# Changing a nanobody against a VapC ribonuclease

The target is a VapC toxin family PIN domain ribonuclease from Microbacterium.

Target sequence: MILLDTNVLIRLDAVRLPPADVALSAIAYSELQLGVERATDPALRRRRRNELMRLSALLEADWLPFDQAAADGYARLASRVILNRPARARSKDIMLAGHAYALGAAVLTFNPKDFELVSDEVEIIVPELR

Starting nanobody, numbered sequentially along the chain: QVQLVESGGGLVQAGDSLTLSCAASGRTDSLKVMGWFRQHPGKEREFVASINLEDGSTYYADSVKGRFTISRDDVKNMVYLQMNSLKPEDTAVYYCAAMPGDFDTTSSRLYLYWGQGTQVTVSS

Structure prediction before any mutation:
Amino acid sequence: MILLDTNVLIRLDAVRLPPADVALSAIAYSELQLGVERATDPALRRRRRNELMRLSALLEADWLPFDQAAADGYARLASRVILNRPARARSKDIMLAGHAYALGAAVLTFNPKDFELVSDEVEIIVPELR
Amino acid sequence: QVQLVESGGGLVQAGDSLTLSCAASGRTDSLKVMGWFRQHPGKEREFVASINLEDGSTYYADSVKGRFTISRDDVKNMVYLQMNSLKPEDTAVYYCAAMPGDFDTTSSRLYLYWGQGTQVTVSS
Repeated sequence: MILLDTNVLIRLDAVRLPPADVALSAIAYSELQLGVERATDPALRRRRRNELMRLSALLEADWLPFDQAAADGYARLASRVILNRPARARSKDIMLAGHAYALGAAVLTFNPKDFELVSDEVEIIVPELR
Repeated sequence: QVQLVESGGGLVQAGDSLTLSCAASGRTDSLKVMGWFRQHPGKEREFVASINLEDGSTYYADSVKGRFTISRDDVKNMVYLQMNSLKPEDTAVYYCAAMPGDFDTTSSRLYLYWGQGTQVTVSS
């Protein structure tokens, strides 16, 4: 199982997905939906909303909730990150990593450096481009 | 894939102007947004400005609105940041970044490609 980072989702048309089950996190959804809500131009807002719906449909996957198990995974990882990088420990990338930890999933990301402090607990995969 | 190289940083005095340049090379046809971020000493990167490469629309952080202008040259694959009325609080390393989508352009997490950074220092 691979949990897709938000930066993979925005380039999905060019990504060669590994032969694994794909998972989507409510954390990545919240980042994309924030972009919808922050769009002040109605045409831009509609384009972003339509793109978000297209991604879910294309992957044939639901946005998995950030439930108590995901929150426990986050807290475990963040407790280690906070010692060296307290601002990073509260970031969406560590929340996503915690979600992957709870699922037993790897994280697929174009920015493996964001996960370096947790890469011993969560597998980090960089996608190939088509 | 895509390489970004910033230039134009330096030491200037408060009130001065400076123009940063970002050269994009490689597979640039996939890019939808380019932007500028800056990092103050001991802080995380913060959004400065972005430009949509398809329609030319721009977005600015409140702290720079009215003073900074982002622009592009499609033929040269260049993006510029014109910085006017510089203040000591503008002192930072400035990074060029690029994204193959148009979502929250203020989120550094969505930018796939980053330059090495260029130092801007504004003395009082």

However plausible they look, all structures and binding effects here are computed, not measured.

## Round 1: S30R and F103P

May I ask whether S30R with F103P reduces the binder's hold on the target?

Result: Yes, the predicted hold is greatly reduced, and the starting design remains the baseline. Originally, binder Ser30 hydrogen-bonds to target Arg11, while Phe103 rests against target Ile10, Leu32, Arg48 and Glu51. The variant cannot be placed reliably, so its contacts offer no explanation.

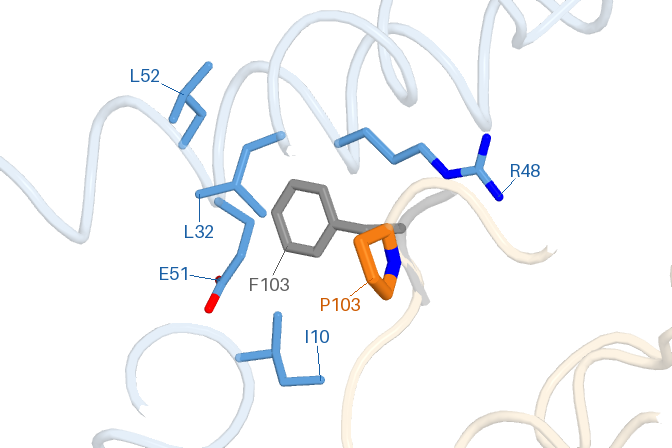
F103P beside target Ile10, Leu32, Arg48 and Glu51, with the old side chain gray, the new one orange and target residues blue. Only one of the repeated predictions is pictured each time, with dashes for its possible hydrogen bonds; the text counts only contacts that most of the models share.

## Round 2: F103Y and L112I

Could you tell me if F103Y and L112I make this a weaker binder?

Result: Not weaker; predicted stronger, in fact, and both changes enter the baseline. Binder Tyr103 keeps a ring against target Ile10, Leu32 and Arg48 and now hydrogen-bonds to Glu51. Binder Ile112 retains target Asn7 and Phe110 but leaves Ile10. Elsewhere, backbone hydrogen bonds form with target Asn111, while binder Tyr59 loses its bond to target Arg38. Neither change can be credited alone.

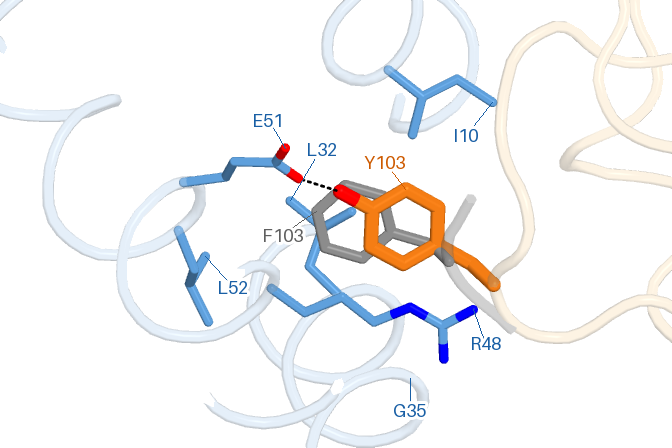
F103Y beside target Ile10, Leu32, Arg48 and Glu51.

## Round 3: M99Q and Y103F

What is the impact of M99Q and Y103F on binding strength?

Result: Predicted binding strength increases, and this design, still carrying L112I, becomes the baseline. Binder Gln99 only grazes target Ile10, which Met99 lay against. The restored Phe103 gives up the hydrogen bond to target Glu51 and sits against Leu32, Gly35, Arg48 and Glu51. These contacts do not readily explain the gain.

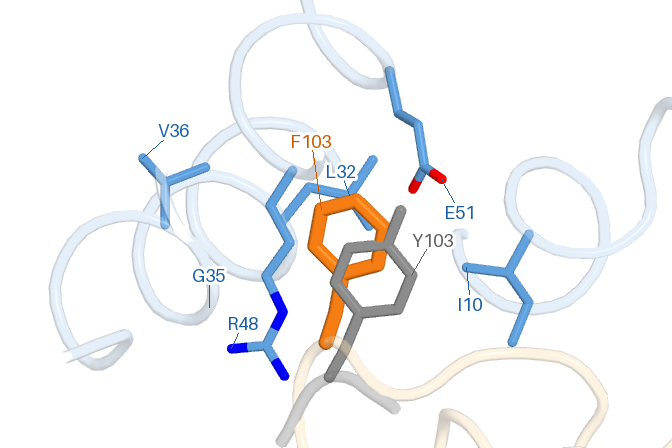
Y103F beside target Leu32, Gly35, Arg48 and Glu51.

## Round 4: D29S and F103P

Do D29S and F103P loosen the binder's hold?

Result: Yes, the modelled hold is far looser, so the baseline stays. Binder position 29 makes no lasting target contact either way. Pro103 touches target Ile10 and makes a backbone hydrogen bond to Arg48, but the ring's broad packing is gone, which is the likelier cause.

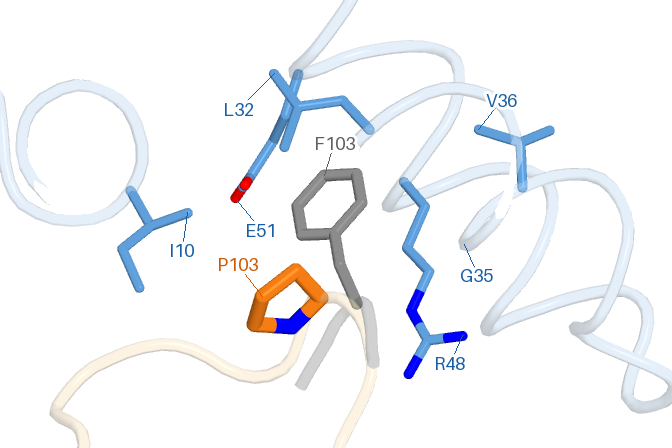
F103P beside target Ile10, Leu32, Gly35 and Arg48.

## Round 5: R109Y and L110F

I wonder, do R109Y and L110F make a weaker binder?

Result: Yes, a much weaker one is predicted, and neither change is kept. Binder Arg109 forms salt bridges with target Asp5, Glu31 and Asp93; Tyr109 occupies the same area without the charge. Binder Phe110 trades target Thr6 for Ile10, Glu31 and Leu32. Leaving the acidic cluster unpaired probably outweighs any new packing.

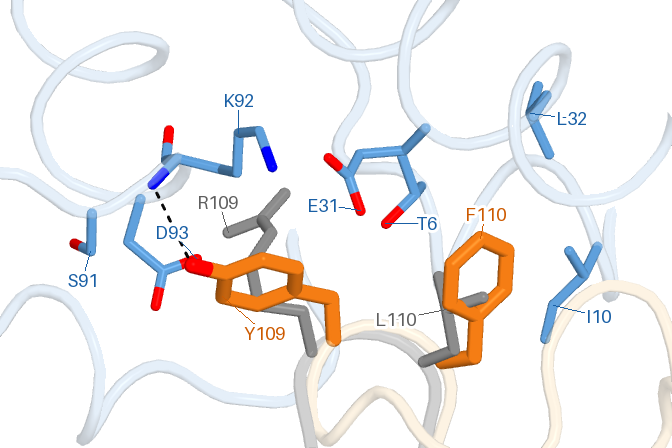
R109Y and L110F beside target Thr6, Glu31, Lys92 and Asp93.

## Round 6: P100T and D104E

How do P100T and D104E affect binding strength?

Result: Computed binding strength decreases sharply, and the baseline stands. Binder Pro100 lies against target Ile10 and Arg11, whereas Thr100 keeps only Arg11. The longer Glu104 preserves the salt bridge to target Arg38 and reaches Gly35, which binder Phe103 no longer touches. Either packing shift could be responsible.

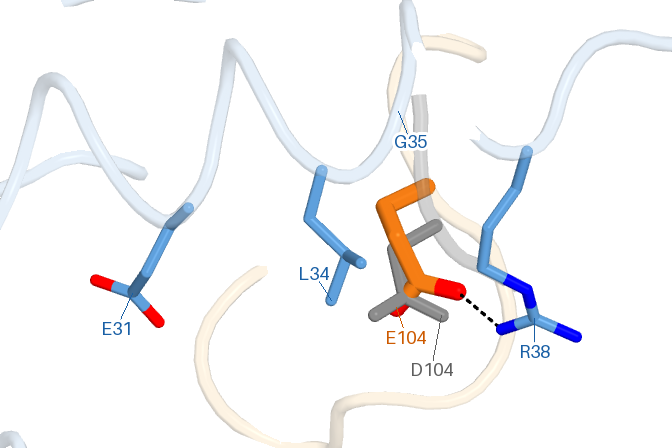
D104E beside target Glu31, Leu34, Gly35 and Arg38.

## Round 7: D104E and Y111G

May I ask whether D104E with Y111G reduces the hold?

Result: Yes, the expected hold is greatly reduced, and both are discarded. In the baseline, binder Asp104 pairs with target Arg38, and binder Tyr111 makes a backbone hydrogen bond to target Asn111. No dependable pose emerges for the variant. Glycine may make the binder's CDR3 loop too flexible, though its effect is not isolated.

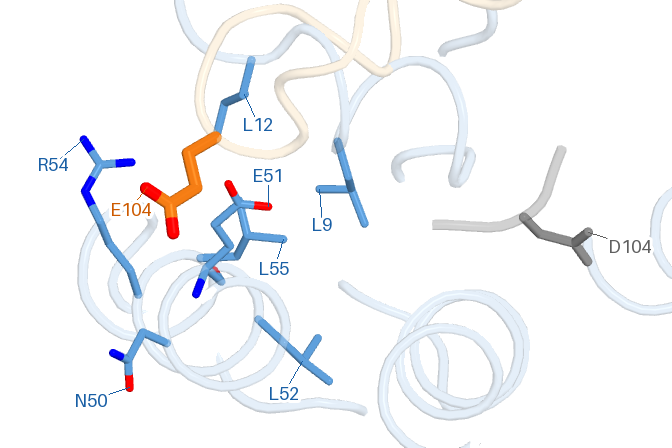
D104E laid onto the earlier design's pose, near target Leu9, Glu51 and Arg54.

## Round 8: P100M and R109V

Could you tell me if P100M and R109V weaken the binder?

Result: Yes, it is predicted to be far weaker, leaving the baseline in place. Binder Met100 loses target Ile10 while contacting Arg11, Phe110 and Leu129. Short, neutral Val109 only brushes the site where arginine made salt bridges, again suggesting that charge matters there. Binder Glu44 and Asp102 also lose salt bridges.

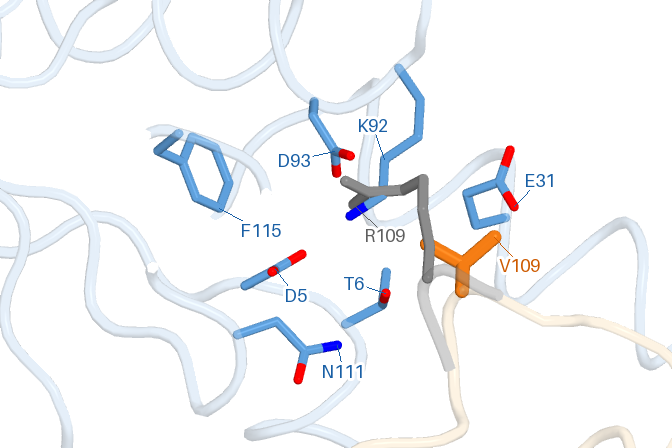
R109V beside target Asp5, Glu31, Lys92 and Asp93.

## Round 9: S30F and Y111R

What do S30F and Y111R do to binding strength?

Result: Predicted binding strength falls steeply, so neither is carried forward. In the baseline, binder Ser30 hardly reaches target Arg11, and binder Tyr111 has its backbone bond to target Asn111. The variant's placement is too uncertain to show which change does the harm.

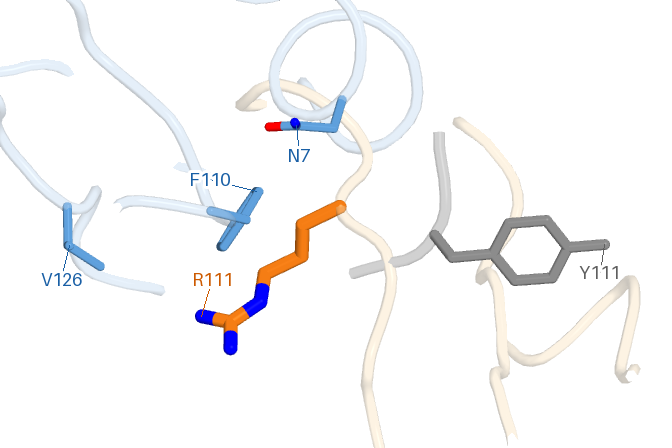
Y111R laid onto the earlier design's pose, near target Asn7, Phe110 and Val126.

## Round 10: D102L and F103T

Do D102L and F103T reduce how well the binder holds on?

Result: Yes, the computed hold is much reduced, and the baseline stays. Binder Asp102 forms salt bridges with target Arg47 and Arg48; uncharged Leu102 touches Ile10 instead. Binder Thr103 also meets target Ile10 but lacks the ring's packing around Leu32. Both losses plausibly contribute.

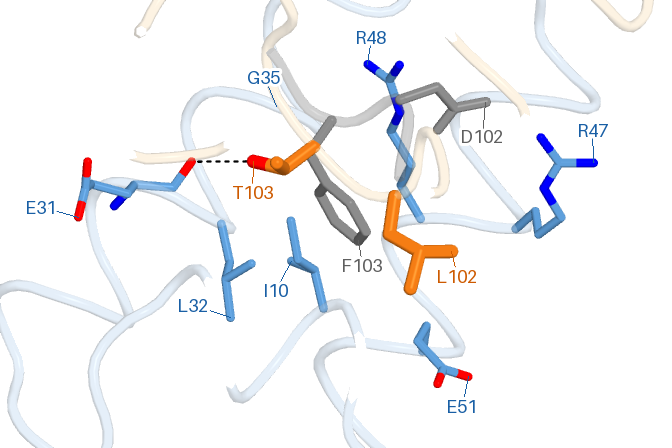
D102L and F103T beside target Ile10, Leu32, Arg47 and Arg48.

## Round 11: P100I and L110S

I wonder, is the binder weaker with P100I and L110S?

Result: Yes, far weaker in the prediction, and both are dropped. Baseline Pro100 covers target Ile10 and Arg11, and binder Leu110 leans on target Thr6. Lost nonpolar packing may matter, but there is no trustworthy pose to confirm it.

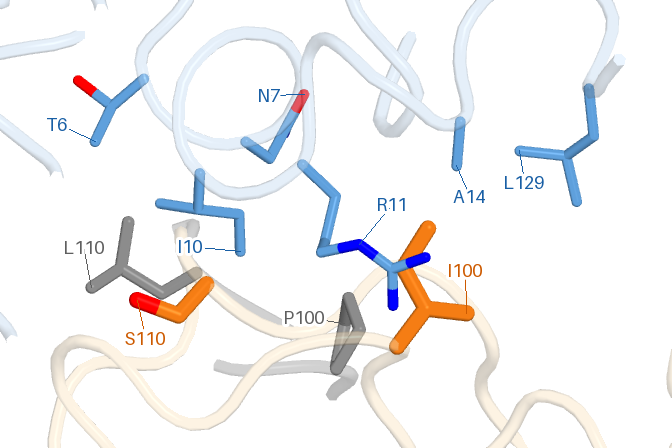
P100I and L110S beside target Thr6, Ile10 and Arg11.

## Round 12: F103M and L110Y

What is the impact of F103M and L110Y on binding strength?

Result: Modelled binding strength decreases, so the baseline is retained. Binder Met103 keeps most of the ring's partners: target Leu32, Arg48 and Glu51. Binder Tyr110 keeps target Thr6 and adds hydrogen bonds to the backbone of Glu31 and Leu32. However, binder Asp102 loses its salt bridge to target Arg48, which may cost more than the additions supply.

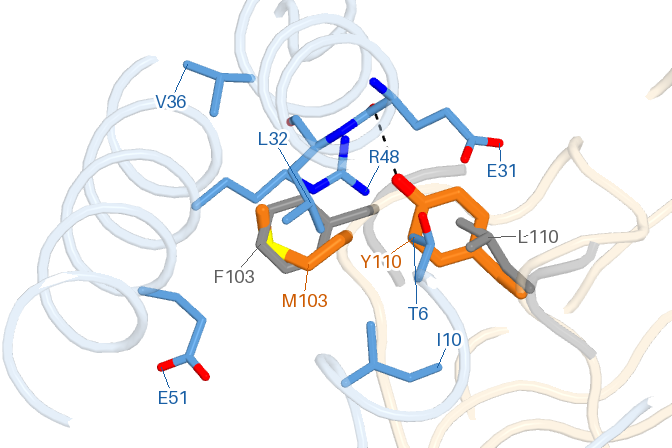
F103M and L110Y beside target Thr6, Glu31, Leu32 and Arg48.

## Round 13: Y111E and I112W

May I ask whether Y111E and I112W loosen the hold?

Result: Yes, the predicted hold is far looser, and neither is kept. Baseline Ile112 fits against target Asn7, Arg11 and Phe110, beside binder Tyr111's bond to target Asn111. Tryptophan may be too bulky or glutamate's charge unwelcome, but without a reliable pose both remain guesses.

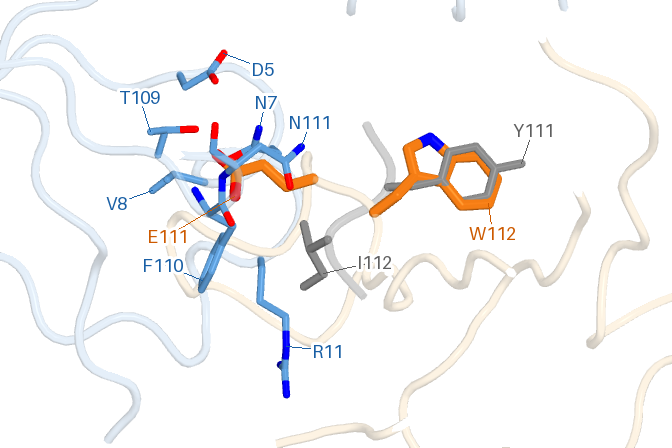
Y111E and I112W laid onto the earlier design's pose, near target Asn7, Phe110 and Asn111.

## Round 14: P100Y and D102W

Could you tell me if P100Y and D102W make a weaker binder?

Result: Yes, a much weaker binder is expected, and the baseline stands. Binder Tyr100 keeps target Arg11 but loses Ile10. Binder Trp102 lies against target Arg48 and preserves the backbone hydrogen bond, yet cannot form aspartate's salt bridges. Added bulk seems a poor substitute for charge pairing.

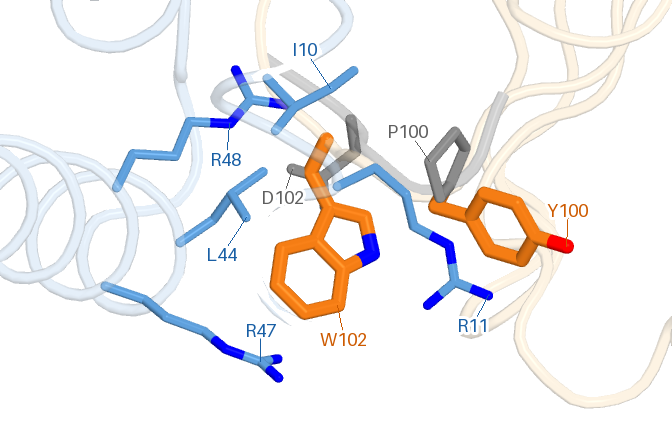
P100Y and D102W beside target Ile10, Arg11, Arg47 and Arg48.

## Round 15: P100V and S107N

How do P100V and S107N affect binding strength?

Result: Predicted binding strength decreases, leaving the baseline unchanged. Binder Asn107 hydrogen-bonds to target Glu31, which serine only skimmed. But binder Val100 loses target Ile10, and binder Asp102 now sits near the like-charged target Glu51. Lost packing and repulsion may outweigh the new bond.

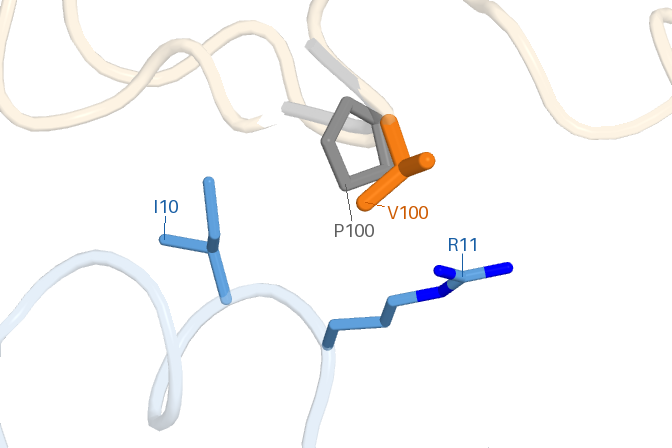
P100V beside target Ile10 and Arg11.

## Round 16: T106S and R109I

Do T106S and R109I reduce the binder's hold?

Result: Yes, the computed hold is greatly reduced, and both are discarded. Baseline Thr106 scarcely meets target Arg38, whereas Arg109 engages the target's acidic cluster. The variant has no convincing pose, but removing that positive charge is the likelier cause.

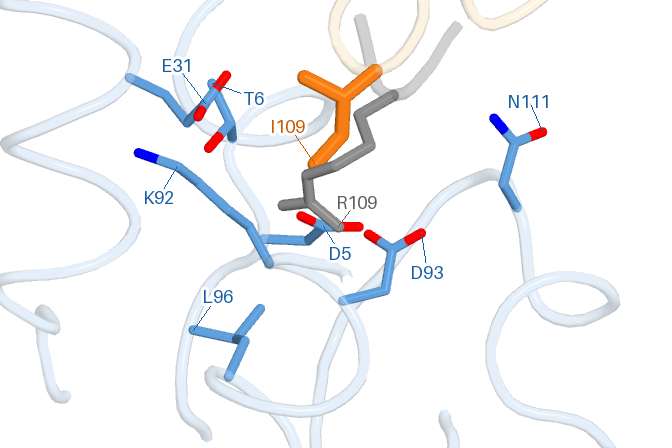
R109I beside target Asp5, Glu31, Lys92 and Asp93.

## Which design comes out best?

The baseline from round 3 does, and it is predicted to bind far better than the start. Because position 103 returns to phenylalanine, its only net changes are M99Q and L112I.

Final sequence: QVQLVESGGGLVQAGDSLTLSCAASGRTDSLKVMGWFRQHPGKEREFVASINLEDGSTYYADSVKGRFTISRDDVKNMVYLQMNSLKPEDTAVYYCAAQPGDFDTTSSRLYIYWGQGTQVTVSS

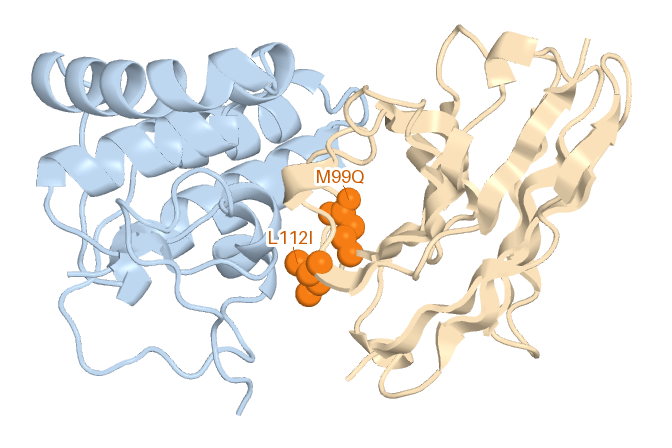
The final complex, with the target pale blue, the binder pale orange and the side chains changed by M99Q and L112I as orange spheres.

## What does this target want from a binder?

The predictions favor a CDR3 loop that matches the target's charges. Binder position 109 suits a long, positive arginine facing target Asp5, Glu31 and Asp93. Binder positions 102 and 104 suit aspartates, the first facing target Arg47 and Arg48, the second Arg38. From the framework, binder Glu44 pairs with target Arg85 and Arg88, and binder Arg45 with target Asp114.

For packing, they favor an aromatic ring at binder position 103 against target Leu32 and Arg48, binder Pro100 on target Ile10 and Arg11, and binder Leu110 on target Thr6. The best design also places Ile112 against target Asn7, Arg11 and Phe110, and carries Gln99, whose role is unexplained.

They disfavor removing the charge at binder position 102 or 109, lengthening Asp104, giving up the ring at 103, or replacing Pro100, Leu110 or Tyr111. Since changes come in pairs, these preferences are inferred from recurring patterns. In these models, extra bulk or new hydrogen bonds do not rescue a design that loses its salt bridges.